Biochemist: The target is the DUF1795 domain-containing protein from Mixta, with this sequence: MSNTTSRCLFTEGSLAIPEGYIDQTVNVFRPMNGAKTAYSIARDRLPAGVTLADHISNQLAMLEKHMPGNQITERSSVWLGDRVIEGEQIVIEMQREGQHITQHQAIFLLDATLLVFTQTKNGPLAEEDNAQFTALLASFKPAA

The starting minibinder is: RIDVLEDKKGRKYLRVLFIFRNSKGELKREIFEFYVDADPQGNVDVAKNKIIIYILFNIVLAQ

Modelled complex:
Amino acid sequence: MSNTTSRCLFTEGSLAIPEGYIDQTVNVFRPMNGAKTAYSIARDRLPAGVTLADHISNQLAMLEKHMPGNQITERSSVWLGDRVIEGEQIVIEMQREGQHITQHQAIFLLDATLLVFTQTKNGPLAEEDNAQFTALLASFKPAA
Amino acid sequence: RIDVLEDKKGRKYLRVLFIFRNSKGELKREIFEFYVDADPQGNVDVAKNKIIIYILFNIVLAQ
Repeated sequence: MSNTTSRCLFTEGSLAIPEGYIDQTVNVFRPMNGAKTAYSIARDRLPAGVTLADHISNQLAMLEKHMPGNQITERSSVWLGDRVIEGEQIVIEMQREGQHITQHQAIFLLDATLLVFTQTKNGPLAEEDNAQFTALLASFKPAA
Repeated sequence: RIDVLEDKKGRKYLRVLFIFRNSKGELKREIFEFYVDADPQGNVDVAKNKIIIYILFNIVLAQ
């Protein structure tokens, strides 16, 4: 068995990743019918010796430094799947060109892989938005 | 498209251009600029800024 990152899995199937390359797949779920909420799933590698909590703290510090004026209104634990992986969630409130933009990120560590789920909306998150994101995360099932 | 640029005071910044189709099917352009750190030789490691670029990308997705 390879070292577990040698294949890229996607909707239509999978393929072998060339030697010397890393998988940085981003999934995008775009609204179709005028809804204002978009989703994405991103992957990254967590450097050795860095905890998930430290990584998130560093991310927030970088955001504060380079994009000041944003507000973090939530940082708490969250589950991926039916209590499969515990990670952290953050909510970032941003202002851009007179518009309020909210990003809800849920961040998990699978071995050395950071898995980042992001819900983005123009406007504040309603209870329906939170319920939808919760259902999305709860639907996760680990690969066989 | 990502460009590494410099203002008149010598400060380095990134210009990030997105070209995309919005929810109404219209072709749009969004440009974001933010200052970044540079090493002592003035070089910018774009990969160190990928977290911010991802946040911007998600803003575009919600349009």

All structures and outcomes here are computed predictions, and none has been tested experimentally.

In the first step, is binding better after the binder mutation Ile55Tyr, or not?

Structural biologist: Not better; it's predicted to be about unchanged. On the binder's helix, Ile55 lies against target Leu63, Met94 and Gln103, with a backbone hydrogen bond to Gln103. Tyrosine keeps all that, reaches target Ile92 and hydrogen-bonds to target Asn70, while binder Asn58 picks up target Gln103 and Thr120. The ring seems to fit, but the added contacts bring no clear benefit. The starting design remains the template, the best design so far, on which each mutation is made.

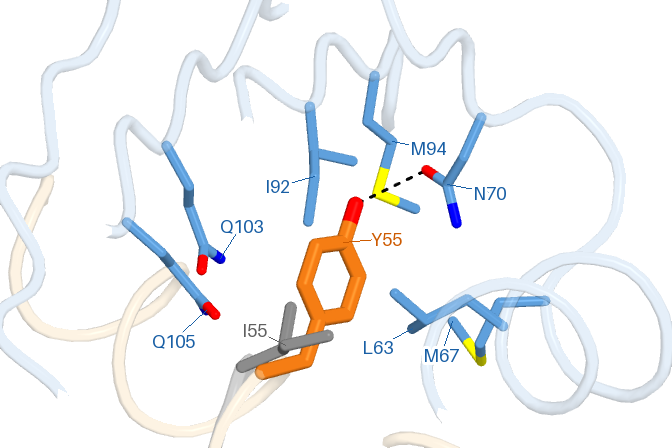
Ile55Tyr, with the old side chain gray, the new one orange and target residues blue, including Leu63, Asn70, Ile92, Met94 and Gln103. Each close-up shows one of several predicted models, with close polar atoms joined by dashes; only those that persist from model to model count as bonds in the text.

Biochemist: Tell me what Ala62Glu does to affinity for the target.

Structural biologist: It's predicted to lower it. Ala62, near the end of the binder's helix, rests on target Thr120. With glutamate, no reliable bound arrangement emerges. One possible reason is that a negative charge is costly to shield from water this close to the target's strands.

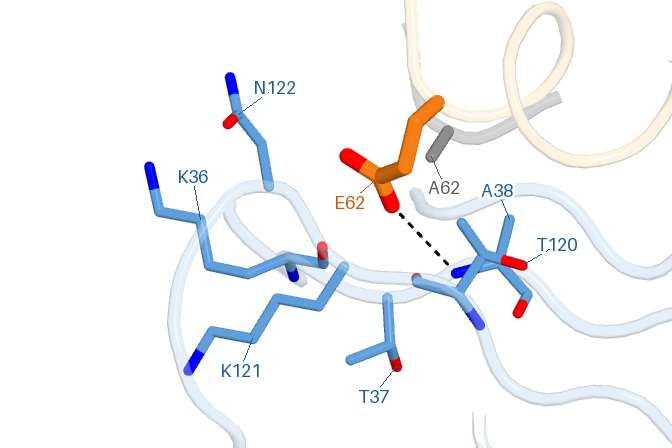
Ala62Glu beside target Ala38, Thr120, Lys121 and Asn122.

Biochemist: Is Tyr54Val harmful or helpful to the complex?

Structural biologist: Harmful, by prediction. From the binder's helix, Tyr54 hydrogen-bonds to target Ser40 and Thr118 and lies against Ala42 and Thr118. The valine variant can't be placed with confidence. Valine is short and has no hydroxyl, so it presumably can neither cover that surface nor satisfy its polar groups.

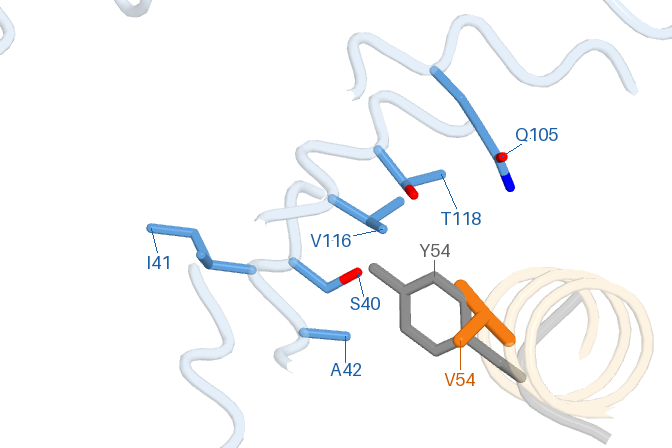
Tyr54Val with target Ser40, Ala42, Val116 and Thr118.

Biochemist: Could Phe32Trp weaken the interaction?

Structural biologist: Yes, it's expected to weaken it greatly. Phe32, on the binder's third strand, leans on target Arg96, and aromatic rings often pair well with arginine. Tryptophan is aromatic too, yet gives no dependable complex. Its larger ring may not fit the available space.

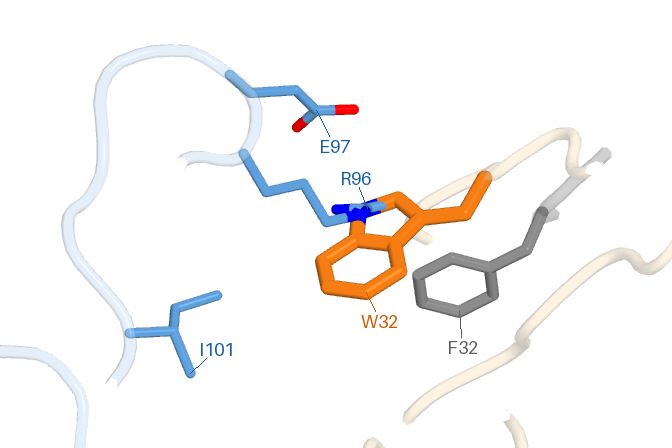
Phe32Trp laid onto the template's pose, with target Arg96, Glu97 and Ile101.

Biochemist: Would the Arg21Glu variant bind better or worse than the template?

Structural biologist: Far worse, in the prediction. Arg21, on the binder's second strand, makes a backbone hydrogen bond to target Arg30, and the variant has no convincing placement. A backbone contact doesn't readily explain so large a loss. Reversing the charge might upset the electrostatics within the binder or between the partners.

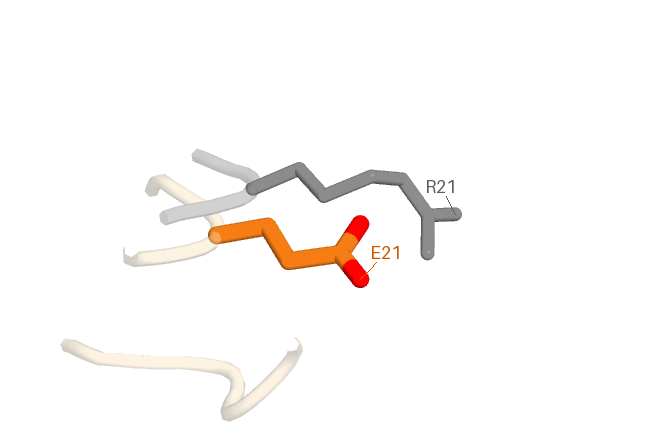
Arg21Glu, with no target residue near enough to draw.

Biochemist: Would Phe32Val hurt how this binder sticks to the target?

Structural biologist: Yes, it's predicted to hurt badly. Where phenylalanine gives a ring lying against target Arg96, valine leaves the whole binding mode uncertain. Valine generally suits strands, so the likelier problem is the loss of the ring's reach and flat surface.

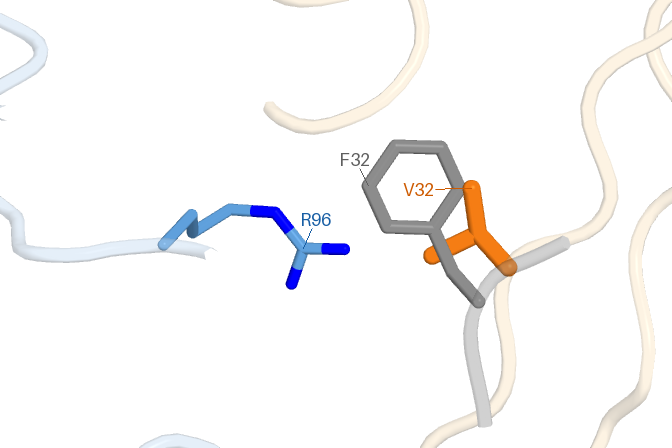
Phe32Val next to target Arg96.

Biochemist: Is binding better after Phe32Gln, or not?

Structural biologist: No, it's predicted to be worse, again without a trustworthy complex. Glutamine could in principle hydrogen-bond to target Arg96, but it doesn't appear to replace the ring. The loss is smaller than with tryptophan or valine, yet together they suggest that this site prefers phenylalanine's particular size and shape.

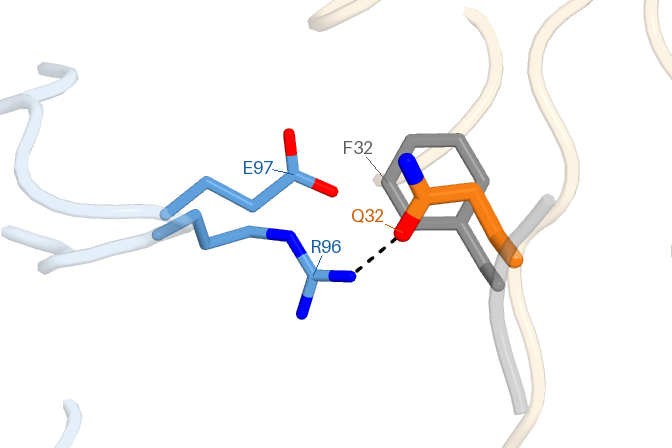
Phe32Gln near target Arg96 and Glu97.

Biochemist: Tell me what Asn49Tyr does to affinity.

Structural biologist: It raises the predicted affinity. Asn49, on the binder's helix, touches target Met62. Tyrosine keeps that contact and extends to target His66, while binder Lys48 also settles against Met62. A broad ring probably covers the methionine and histidine on this target helix better than a small amide does. Asn49Tyr is carried forward into the template.

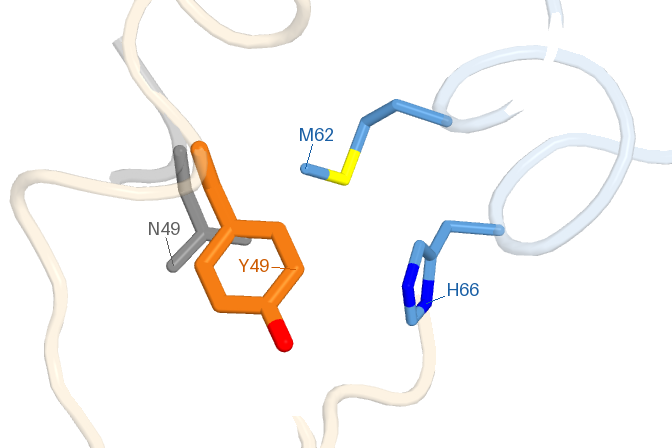
Asn49Tyr with target Met62 and His66.

Biochemist: Is Ala62Gln harmful or helpful to the complex?

Structural biologist: Neither; it's modelled as roughly neutral. Glutamine retains alanine's contact with target Thr120 and adds a hydrogen bond to target Asn122, which may merely replace one to water. Since glutamine is about glutamate's size, charge looks like the earlier problem here, although the template has changed in between. Alanine stays.

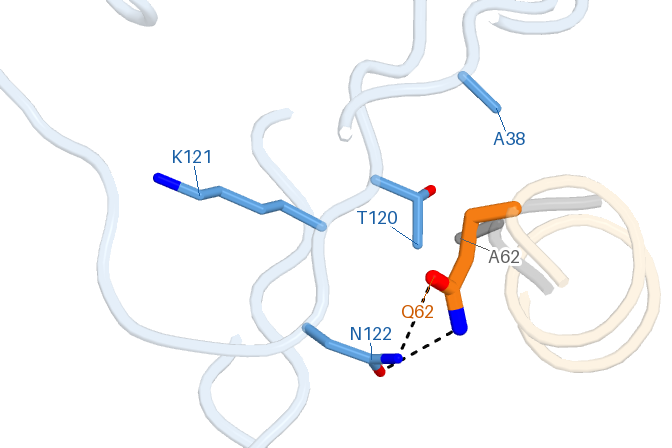
Ala62Gln beside target Ala38, Thr120, Lys121 and Asn122.

Biochemist: Could Ile51Val weaken the interaction?

Structural biologist: Unlikely; it's predicted to stay similar. At this position on the binder's helix, both side chains rest against target Gln59. Isoleucine's extra carbon seems to contribute little, and the template stays as it is.

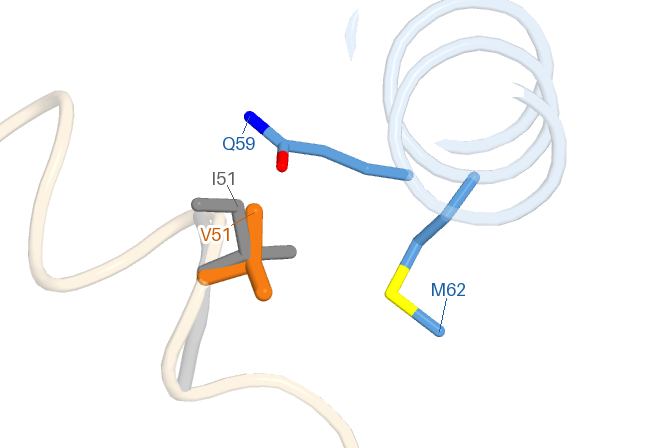
Ile51Val near target Gln59 and Met62.

Biochemist: Would the Leu56Ile variant bind better or worse than the template?

Structural biologist: Neither; the prediction is about the same. Leu56, on the binder's helix, sits against target Met67, whereas isoleucine only grazes it. Loosening that contact apparently costs little, at least while the side chain remains hydrophobic. The template keeps leucine.

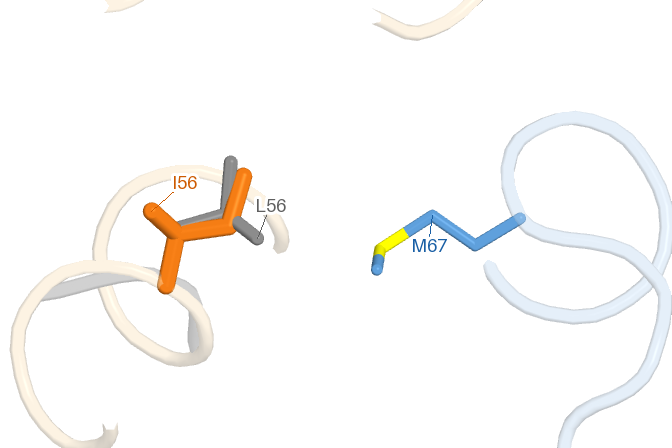
Leu56Ile next to target Met67.

Biochemist: Would Ile51Trp hurt how the binder sticks?

Structural biologist: No, it's actually predicted to help. Isoleucine meets only target Gln59. Tryptophan also reaches target Leu60, Leu63, Ile90, Ile92 and Gln105, and hydrogen-bonds to Gln105. Nearby, binder Ile52 trades target Met62 and His66 for Leu63, binder Phe34 gains target Met67, and binder Tyr54 settles against target Ser40.

The indole seems to fill a largely hydrophobic pocket between the target's helix and strands, while offering its NH to a polar partner. That would also explain why isoleucine and valine perform alike, since neither reaches in. Ile51Trp joins Asn49Tyr in the template.

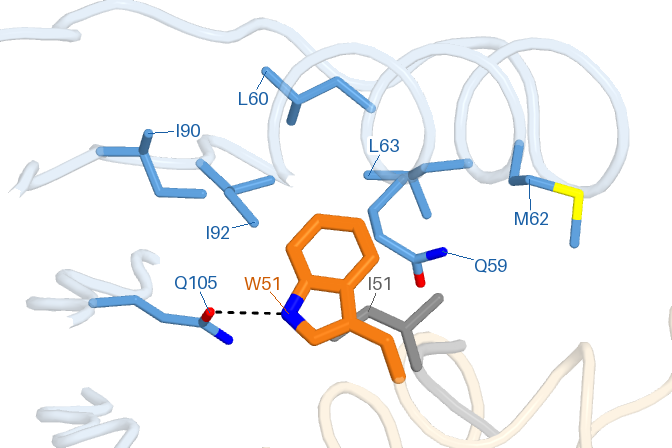
Ile51Trp among target Gln59, Leu60, Leu63, Ile90, Ile92 and Gln105.

Biochemist: Is binding better after Val36Tyr, or not?

Structural biologist: No, it's computed to be worse. Val36 lies in a binder loop and just brushes target His66, and tyrosine does no more. Binder Asp37 gains a hydrogen bond to that histidine, but binder Lys48 loses its contact with target Met62. The bulkier residue may shift its neighbours without adding useful packing, though the contacts don't settle the cause. Valine stays.

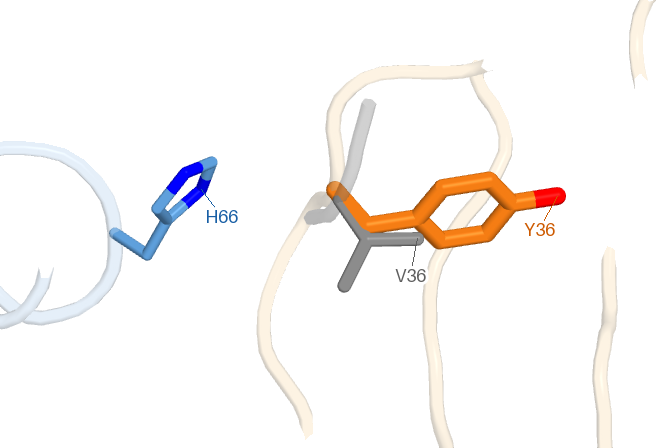
Val36Tyr near target His66.

Biochemist: Tell me what Arg21Lys does to affinity.

Structural biologist: It leaves the predicted affinity about unchanged. In this template, binder Arg21 has no consistent contact with the target, and lysine only skims target Arg30. Elsewhere, binder Lys50 gains packing against target Asp44, and binder Tyr54 loses its packing against target Ser40. Set beside the glutamate result, this suggests that charge matters more here than exact shape. The template keeps arginine.

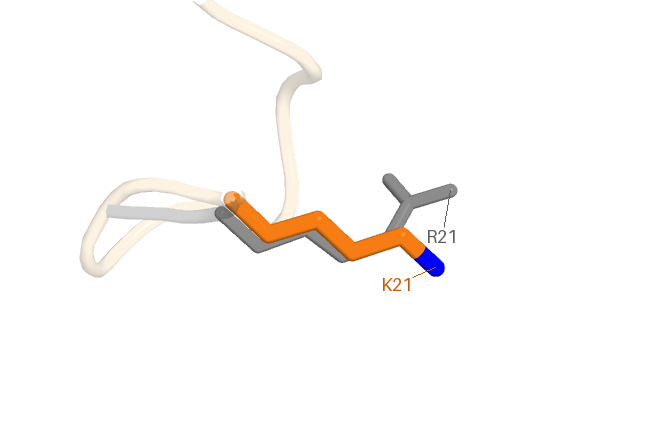
Arg21Lys, with no target residue close enough to show.

Biochemist: Is Ile55Val harmful or helpful to the complex?

Structural biologist: Neither; it's predicted to be roughly neutral. Binder Ile55 now touches target Leu63, Ile92, Met94 and Gln103. Valine retains only the Met94 contact and the backbone hydrogen bond to Gln103. Its neighbours may compensate: binder Ile52 regains target Met62, and binder Asn58 meets target Gln103 and forms a backbone hydrogen bond to target Thr120. With tyrosine also tolerated earlier, this position seems flexible about size. Isoleucine stays.

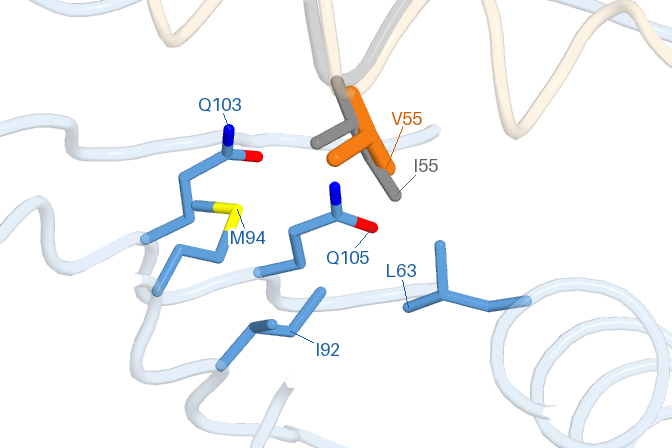
Ile55Val with target Leu63, Ile92, Met94, Gln103 and Gln105.

Biochemist: Could Phe57Leu weaken the interaction?

Structural biologist: Unlikely; it's expected to stay similar. Phe57, on the binder's helix, lies over target Val28, while leucine makes no lasting target contact. Binder Lys50 also gains packing against target Asp44. The ring's contact may simply be peripheral, and the template is unchanged.

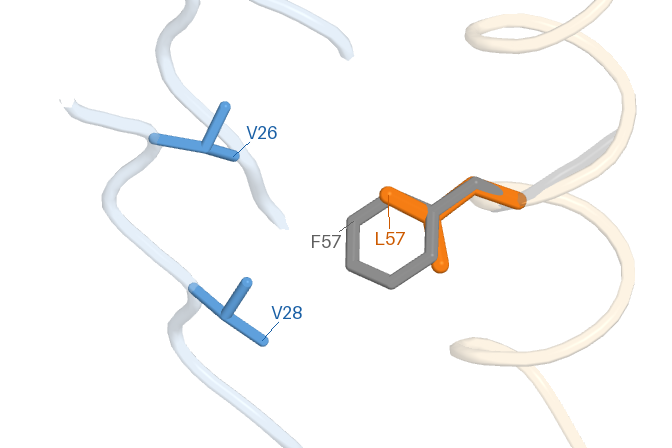
Phe57Leu beside target Val26 and Val28.

Biochemist: Would the Tyr35Phe variant bind better or worse than the template?

Structural biologist: Neither; it's modelled as about the same. Tyr35, on the binder's third strand, makes a backbone hydrogen bond to target His66, and phenylalanine preserves it. That bond doesn't need the hydroxyl, which probably explains the tolerance. Tyrosine stays.

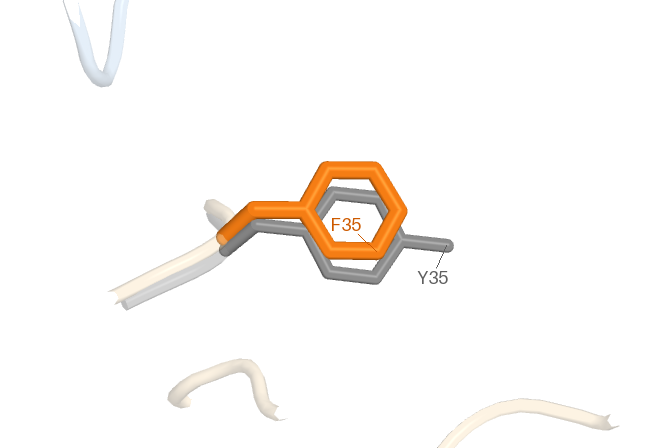
Tyr35Phe, with no target residue near enough to appear.

Biochemist: Which design comes out best overall?

Structural biologist: The one carrying Asn49Tyr and Ile51Trp. It ranks far above the start in the predictions, and its interface is modelled with confidence. Its sequence is: RIDVLEDKKGRKYLRVLFIFRNSKGELKREIFEFYVDADPQGNVDVAKYKWIIYILFNIVLAQ

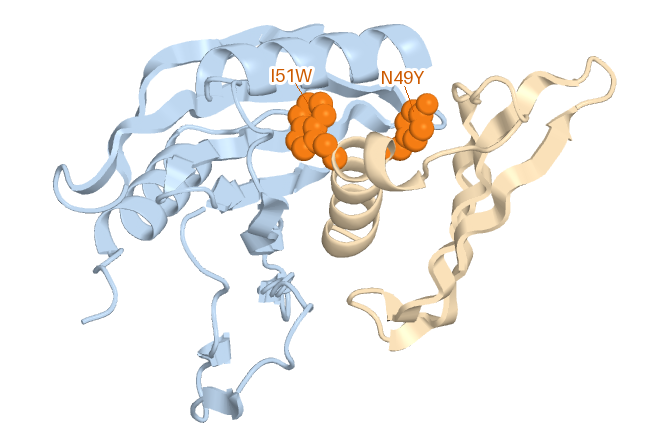
The whole final complex, with the target pale blue, the binder pale orange and the side chains from Asn49Tyr and Ile51Trp as orange spheres.

Biochemist: So what does this target want from a binder?

Structural biologist: The predictions favor aromatic side chains matched to particular sites. On the binder's helix, that means tryptophan at 51 for the target pocket around Leu60, Leu63, Ile90, Ile92 and Gln105, tyrosine at 49 across target Met62 and His66, and tyrosine at 54 for hydrogen bonds to target Ser40 and Thr118. On the binder's strands, they favor phenylalanine at 32 against target Arg96, and a positive residue at 21, for reasons the contacts leave unclear.

Modelled salt bridges join binder Glu30, Asp37 and Lys50 to target Arg96, Lys65 and Asp44, respectively, though no step tests them. Binder positions 35, 55, 56 and 57 accept the hydrophobic or aromatic alternatives tried, without gain.

The predictions argue against glutamate at binder position 21 or 62, valine at 54, tyrosine in the loop at 36, and tryptophan, valine or glutamine at 32. Extra bulk or another hydrogen bond isn't enough by itself. The predicted gains come where a larger ring reaches target surface that the smaller residue leaves uncovered, along and beside the target's helix.